The target is an uncharacterized 9.2 kDa protein from the Gp55-nrdG intergenic region of phage T4. The site of interest is a largely helical surface that mixes charged and hydrophobic side chains.

Target sequence: MNPESKLSQRIAEERAKFFQNMKHNGIEDEVFLNWFWNNKYAACEGALSLSVAMMYEGWKGAKKFSLRASAFLDNKILT

Starting antibody Fv: VH: EVQLVESGGGLVQPGGSLRLSCAASGFLISGYDHNWVRQAPGKGLEWVSWINYSGSRIYYADSVKGRFTISRDNAKNSLSLQMNSLRDEDTAVYYCARDGSVALGGYMKVWGQGTTVTVSS VL: DIQMTQSPSSVSASVGDRVTITCRASQGISDELAWYQQKPGKAPKFLIYAASNLHSGVPSRFSGSGSGTDFTLTISSLQPEDFATYYCLQGYSWSDTFGGGTKVEIK

Predicted starting complex, target first:
């Protein structure tokens, strides 16, 4: 009887460690961190600091563009 | 370069004690879980113990429970295995091994070269 | 503890031969099995994770398969550098367990 596999517990532990390390390095956006964890973490064999930082800057830029585009469209529709 | 280097092996009499050390370089052990694995002369691999990255969770093989203690010193970037009440069957090469990322299944990926422990009268 | 029964214990083979090694777990372990290669006097080398995924840099002649209790490692065309002892390792439980090993020898 093993109600939780070792791998599942190891995954939760590694995720917690990843989030803690990113917060320590000033990367705290949970939407970005969840996306990175779910989509890029394995390809980078963990969290290579430079890769995460570069992707985070791109993420922030894309969010700013999306917010501006959404605000522009909302304003155009009202006008 | 990522390395693990074991030390502290030697000749010891049955009932004696020995402390193995594992010095890590090229990475911080605080980011990884670690194992000890041994191999008796001419025999297969036997997992001995595991410790998580913080030291909050530890497991032992039944064959060493109560006699061996794994520990880590993140400030010194090293791991230890304290071996007490040694028996002839503890004679082996002892390896320190770092687990890989869970993206690779969390399996032991980085190994040291081993240190030899001989228990005999 | 989960026992891993590895077979055969040794095999004599020639360069170019197809070699198949099996491991059987005493209970279901899903795909949580790794394969290691060990040459004399050396530490084990990580080959395959999650039963079937080749680690980076491992030649494509190596392949793994299986799930549940029965697992295989196959070397499709044996090369001189492949003469070694091979071990499976289950990572399903906290008490990791190696198989007994399979020594692949030159015929």
């Amino acid at each position: 009887m093993n109600p939780e596999s070792k791998l599942s517990q190891r995954i939760a532990e590694e995720r917690a460690k990843f989030f803690q390390n990113m917060k320590h390095n000033g990367i705290e956006d949970e939407v970005f961190l969840n996306w990175f964890w779910n989509n890029k973490y394995a390809a980078c064999e963990g969290a290579l600091s430079l890769s995460v930082a570069m992707m985070y800057e791109g993420w922030k830029g894309a969010k700013k563009f999306s917010l501006r585009a959404s605000a522009f469209l909302d304003n155009k529709i009202l006008t | 370069e990522v390395q693990l280097v074991e030390s502290g092996g030697g000749l010891v009499q049955p009932g004696g004690s020995l402390r193995l050390s594992c010095a890590a370089s090229g990475f911080l052990i605080s980011g990884y879980d670690h194992n000890w694995v041994r191999q008796a002369p001419g025999k297969g691999l036997e997992w001995v113990s595991w410790i998580n990255y913080s030291g909050s969770r530890i497991y032992y093989a039944d064959s060493v429970k109560g006699r061996f203690t794994i520990s880590r010193d993140n400030a010194k970037n090293s791991l230890s295995l304290q071996m007490n009440s040694l028996r002839d069957e503890d004679t082996a090469v002892y390896y320190c091994a770092r687990d890989g990322s869970v993206a690779l299944g969390g399996y032991m990926k980085v190994w040291g070269q081993g240190t030899t422990v001989t228990v005999s009268s | 503890d989960i026992q891993m029964t590895q077979s055969p214990s040794s095999v004599s083979a020639s360069v170019g031969d197809r070699v198949t090694i099996t491991c059987r777990a005493s209970q279901g372990i899903s795909d949580e099995l790794a394969w290691y290669q060990q040459k004399p006097g050396k530490a084990p080398k990580f080959l395959i994770y999650a039963a079937s995924n080749l680690h980076s840099g491992v030649p494509s002649r190596f392949s793994g398969s299986g799930s549940g209790t029965d697992f295989t490692l196959t070397i499709s065309s044996l090369q001189p550098e492949d003469f070694a002892t091979y071990y499976c390792l289950q990572g399903y439980s906290w008490s990791d367990t190696f198989g007994g090993g399979t020594k692949v020898e030159i015929k």

Binder residues are marked VH or VL and numbered sequentially along each chain, not by an antibody convention. All structures and binding outcomes here are computed predictions, not measurements. Each mutant is made from, and compared with, the best design so far, called the baseline.

## Mutant 1

VH Tyr53→Gln + VH Gly100→Glu + VL Trp94→Phe alters three loops of the starting design, which has no reliable pose from which to read contacts. By the model, the mutant is slightly less likely to bind. It too lacks a reliable pose, leaving the difference unexplained.

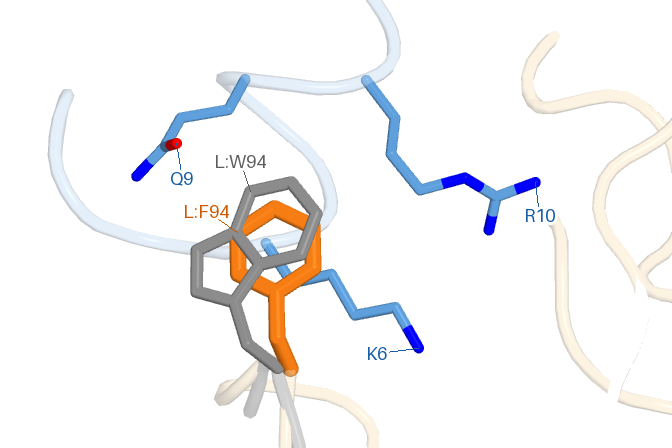
VL Trp94→Phe, with the old side chain gray, the new one orange, and target Lys6, Gln9 and Arg10 blue. Dashes in these pictures mark polar contacts in a single prediction; the text follows the consensus of the predictions, so the two can differ.

## Mutant 2

VL Glu32→Asp shortens an acidic CDR-L1 side chain whose contacts are unknown. The model finds binding more likely, and this becomes the baseline. A pose now emerges, but VL Asp32 has no consistent target partner, so its effect may be indirect.

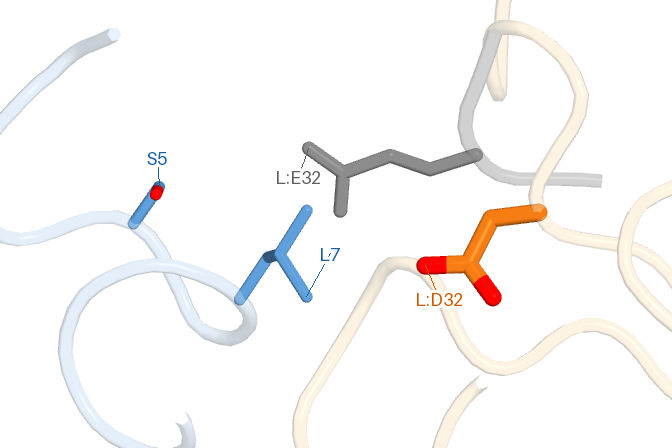
VL Glu32→Asp with target Ser5 and Leu7.

## Mutant 3

Next comes VH Ser54→Thr + VH Gly106→Ile + VL Trp94→Gly. VH Ser54 has no stable contact, VH Gly106 makes a backbone hydrogen bond to target Arg10, and VL Trp94 lies against target Lys6, Gln9 and Arg10. Binding is predicted to be more likely, and all three mutations are kept.

The pose shifts. VL Gly94 now makes a backbone hydrogen bond to target Arg10, while neither new VH residue holds a contact. VH Trp50, Arg57 and Tyr59 settle against target Arg10, Gln9 and Lys6, respectively. VH Asp33 loses its salt bridge to target Arg10, and VH Val102 its packing against target Ile11 and Glu14. Removing the bulky indole may permit this rearrangement, though no mutation is tested alone.

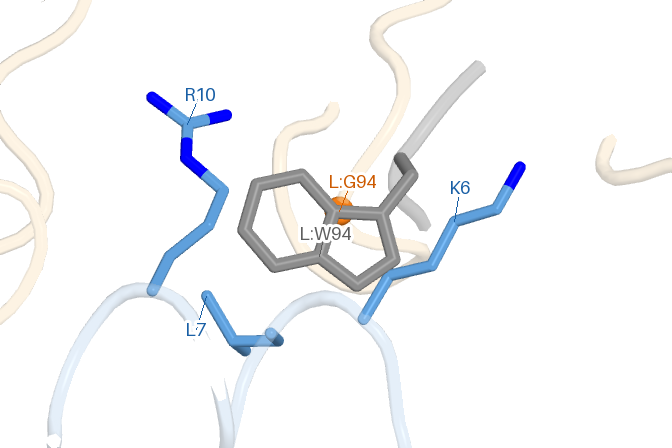
VL Trp94→Gly with target Lys6, Leu7 and Arg10, the old binder overlaid on the new pose.

## Mutant 4

VH Ala103→Leu + VH Leu104→Gln changes neighbors in CDR-H3. The alanine touches target Ile11 and Trp37 and makes a backbone hydrogen bond to Glu14; the leucine rests on target Ala42 and Glu45. This pair is far less likely to bind, by the model. No dependable pose remains, perhaps because branching fits poorly at VH 103 or polarity weakens packing at VH 104.

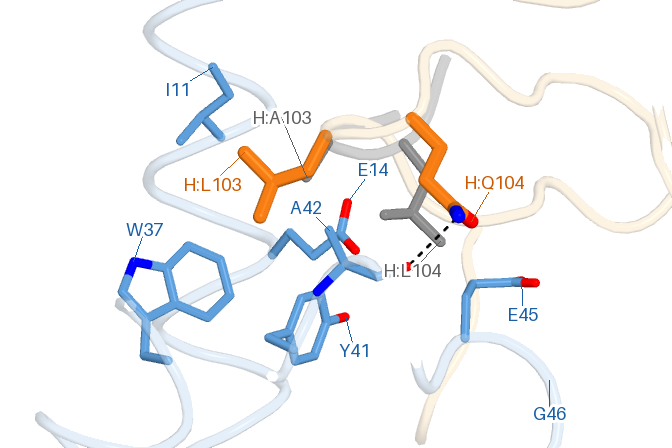
VH Ala103→Leu + VH Leu104→Gln with target Ile11, Glu14, Trp37, Ala42 and Glu45.

## Mutant 5

In VH Tyr107→Phe + VL Asp32→Glu, both old residues graze target Leu7, and the tyrosine also brushes target Arg10. The model rates the mutant less likely to bind. Both replacements pack more fully against those same partners, so the contacts do not explain the decline. Undoing mutant 2 may contribute.

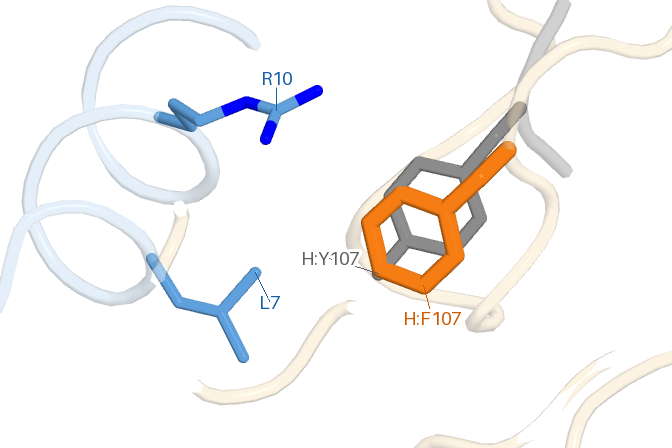
VH Tyr107→Phe with target Leu7 and Arg10.

## Mutant 6

VH Trp50→Tyr + VH Arg57→His changes CDR-H2. The tryptophan lies against target Arg10; the arginine packs against and hydrogen-bonds to target Gln9 and forms a salt bridge with Glu13. Binding becomes far less likely in the model, with no trustworthy pose. Histidine, shorter and mostly neutral, probably cannot replace the salt bridge, and tyrosine offers a smaller aromatic face.

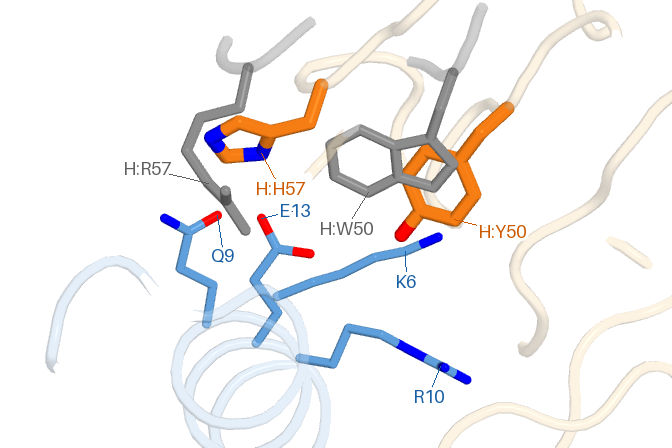
VH Trp50→Tyr + VH Arg57→His with target Lys6, Gln9, Arg10 and Glu13.

## Mutant 7

VL Gly94→Gln adds a side chain where CDR-L3 makes a backbone hydrogen bond to target Arg10. The result is far less likely to bind, by the model. The pose becomes uncertain, suggesting that this arrangement needs glycine's small size or backbone freedom.

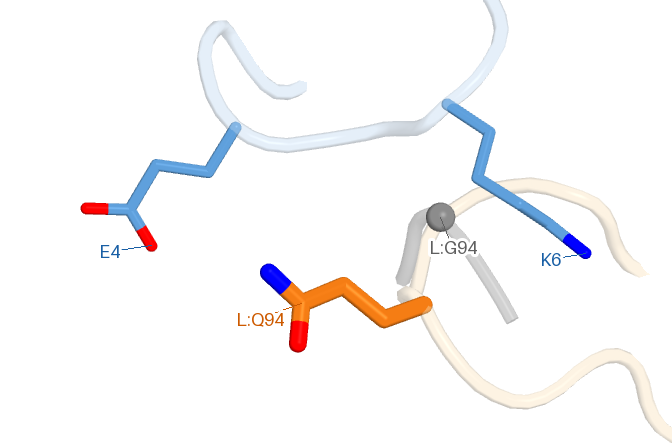
VL Gly94→Gln with target Glu4 and Lys6, the old binder overlaid on the new pose.

## Mutant 8

VH Leu104→Met + VL Ser93→Glu replaces the leucine on target Ala42 and Glu45 and a serine that skims target Lys6 and Leu7. The prediction is that binding is less likely.

Methionine keeps the leucine's partners, and the glutamate meets target Ser5. VH Asp33 regains its salt bridge, but hydrogen bonds from VH Asn52 to target Glu13 and from VL Gly94 to target Arg10 disappear. Those losses may outweigh the gains.

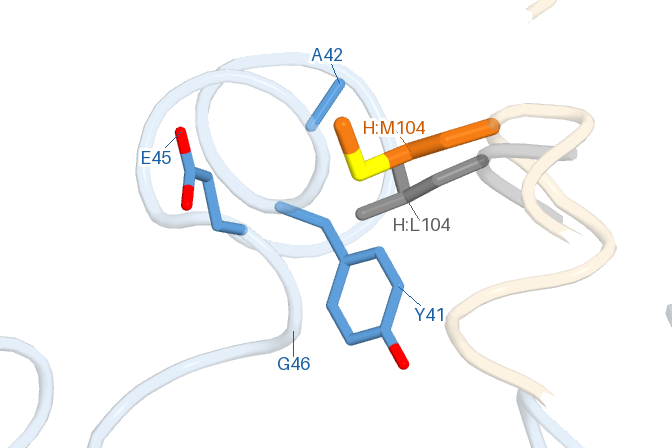
VH Leu104→Met with target Tyr41, Ala42, Glu45 and Gly46.

## Mutant 9

With VH Ser101→Tyr + VH Leu104→Gly, the residues replaced are a serine hydrogen-bonded to target Glu14 and the leucine against target Ala42 and Glu45. The model judges this mutant less likely to bind and cannot place it reliably. Losing either the small hydrogen-bonding side chain or the leucine's packing could be responsible.

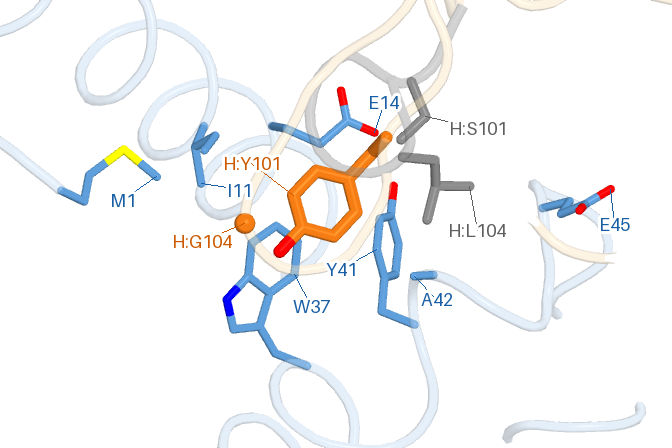
VH Ser101→Tyr + VH Leu104→Gly with target Ile11, Glu14, Trp37, Ala42 and Glu45.

## Mutant 10

VH Val102→Ile adds one carbon to a residue that touches target Arg10 and makes a backbone hydrogen bond to Glu14. Binding is less likely, by the model. Isoleucine keeps both interactions, but packing is lost between VH Arg57 and target Gln9, and between VH Leu104 and target Glu45. The extra bulk may nudge other contacts apart.

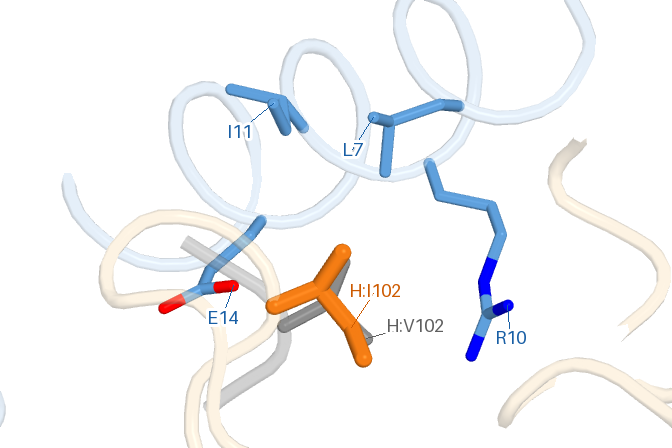
VH Val102→Ile with target Leu7, Arg10, Ile11 and Glu14.

## Mutant 11

VH Asn52→Asp + VH Val102→Ile + VL Gly94→Trp changes residues hydrogen-bonded to target Glu13, Glu14 and Arg10, respectively. The model makes this combination far less likely to bind, and no clear pose survives. Aspartate may repel target Glu13, tryptophan may crowd the shifted interface, and isoleucine is already unfavorable alone; their shares cannot be separated.

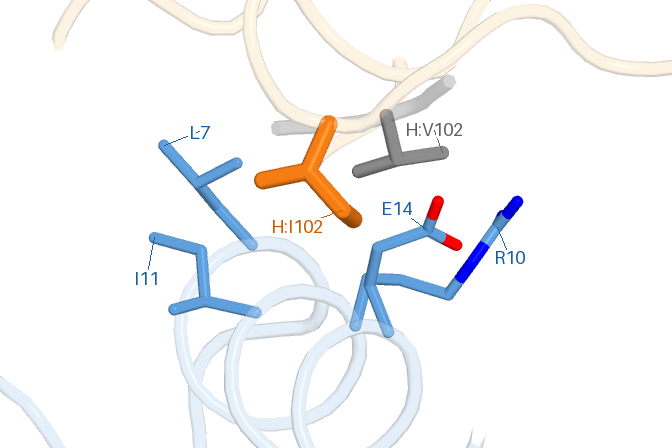
VH Val102→Ile beside target Leu7, Arg10, Ile11 and Glu14.

## Mutant 12

VH Ala103→Tyr puts a ring where alanine meets target Ile11, Trp37 and Glu14. Predicted binding is far less likely. There is no reliable pose to inspect, but a broad, rigid ring may not fit here.

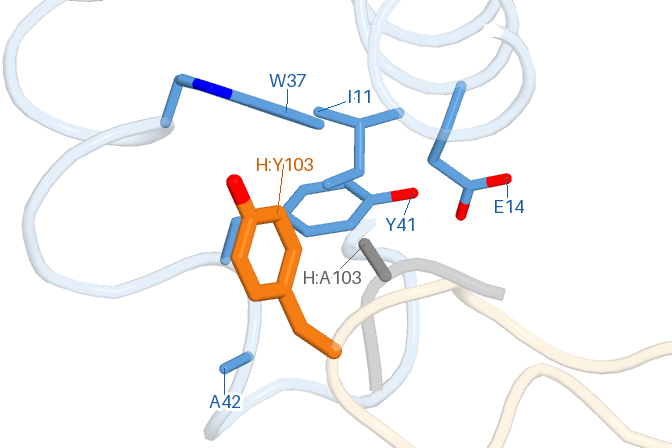
VH Ala103→Tyr with target Ile11, Glu14, Trp37, Tyr41 and Ala42.

## Mutant 13

VH Leu104→Gly, now alone, removes the side chain touching target Ala42 and Glu45. By the model, the mutant is far less likely to bind, and its placement is uncertain. Lost packing and a floppier loop are plausible causes. Why mutant 9 suffers less with the same mutation is unclear.

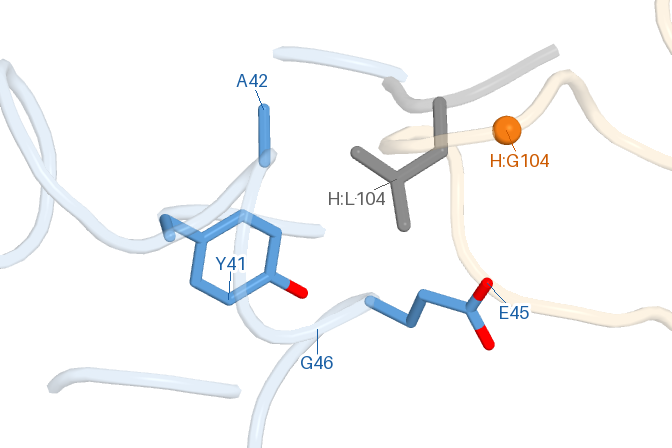
VH Leu104→Gly with target Tyr41, Ala42, Glu45 and Gly46.

## Mutant 14

VH Gly31→Asn changes a CDR-H1 residue with a backbone hydrogen bond to target Lys17. The model finds it about as likely to bind, and the baseline stays. The bond persists, presumably because it needs no particular side chain. New contacts elsewhere, including a salt bridge from VH Lys109 to target Glu45, bring no evident benefit.

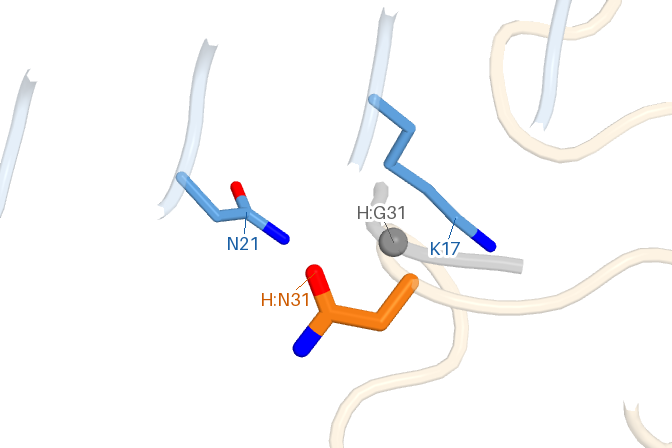
VH Gly31→Asn with target Lys17 and Asn21.

## Mutant 15

VH Trp50→Asn + VL Asp96→Trp replaces two neighbors of target Arg10: the tryptophan packs against it and the aspartate only grazes it. This mutant is less likely to bind, according to the model.

Neither new residue holds a contact. The pose shifts, losing hydrogen bonds to target Gln9, Glu13 and Lys17 while reaching target His24 and Thr79. The aromatic face at VH 50 may help hold the baseline's orientation.

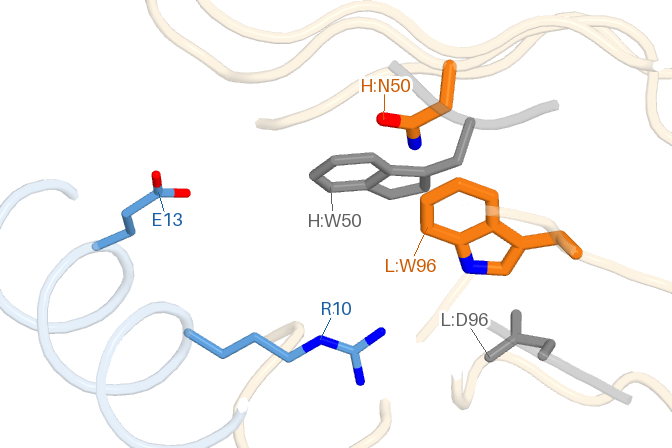
VH Trp50→Asn + VL Asp96→Trp with target Arg10 and Glu13.

## Mutant 16

VH Ala103→Arg + VL Ser95→Thr changes the alanine contacting target Ile11, Trp37 and Glu14 and a serine hydrogen-bonded to target Lys6. The model rates binding more likely, and both mutations are kept.

Arginine preserves the alanine's contacts, adds packing against target Tyr41, and hydrogen-bonds to the backbone of target Trp37. The threonine only brushes target Lys6. Arginine's slender, flexible chain may fit where leucine and tyrosine do not, although its contribution is not isolated.

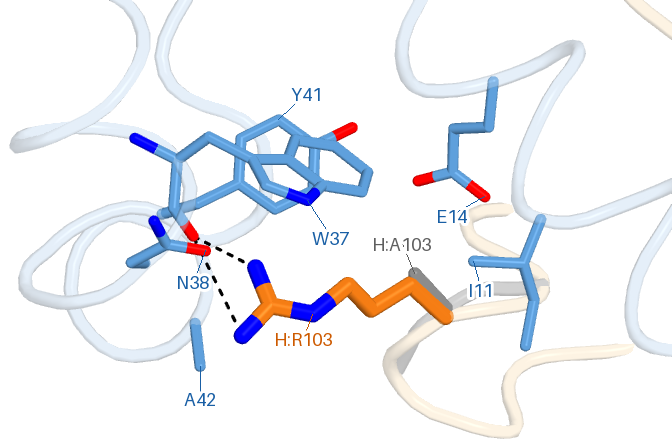
VH Ala103→Arg with target Ile11, Glu14, Trp37, Asn38, Tyr41 and Ala42.

## The resulting design

Mutant 16 is the best overall, carrying VH Ser54→Thr + VH Ala103→Arg + VH Gly106→Ile + VL Glu32→Asp + VL Trp94→Gly + VL Ser95→Thr. By the model, it is far more likely to bind than the start, with moderate confidence in its interface.

Final sequence: VH: EVQLVESGGGLVQPGGSLRLSCAASGFLISGYDHNWVRQAPGKGLEWVSWINYTGSRIYYADSVKGRFTISRDNAKNSLSLQMNSLRDEDTAVYYCARDGSVRLGIYMKVWGQGTTVTVSS VL: DIQMTQSPSSVSASVGDRVTITCRASQGISDDLAWYQQKPGKAPKFLIYAASNLHSGVPSRFSGSGSGTDFTLTISSLQPEDFATYYCLQGYSGTDTFGGGTKVEIK

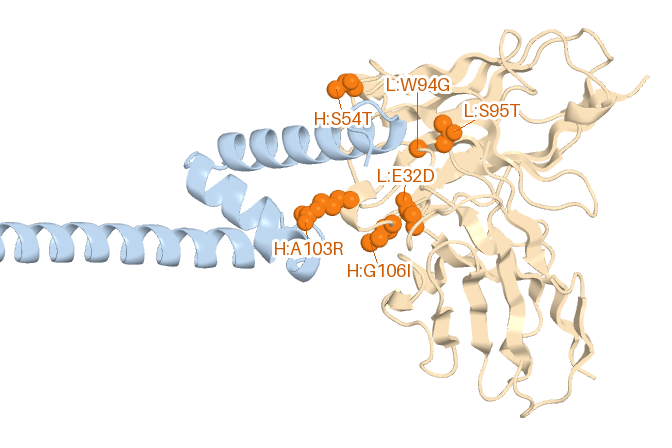
The final complex, with the target pale blue, the binder pale orange, and side chains that differ from the start as orange spheres.

## What this target wants

The predictions favor surrounding target Arg10 with an aromatic face at VH Trp50, a salt bridge from VH Asp99, compact packing from VH Val102, and a backbone hydrogen bond from VL Gly94. Along the same helix, they favor hydrogen-bond donors facing the acids: VH Asn52 and Arg57 for target Glu13, and VH Ser101 and the CDR-H3 backbone for target Glu14. VH Tyr59 and Tyr53 flank these contacts, resting on target Lys6 and Lys17.

Toward target Trp37 through Glu45, the preferred pairing is a long, flexible arginine at VH 103 and a hydrophobic leucine at VH 104. At VL 32, aspartate is favored over glutamate despite little contact.

Single mutations argue against glutamine at VL 94, isoleucine at VH 102, tyrosine at VH 103 and glycine at VH 104. Combined mutations suggest, less directly, leaving VH Trp50, Asn52 and Arg57 intact.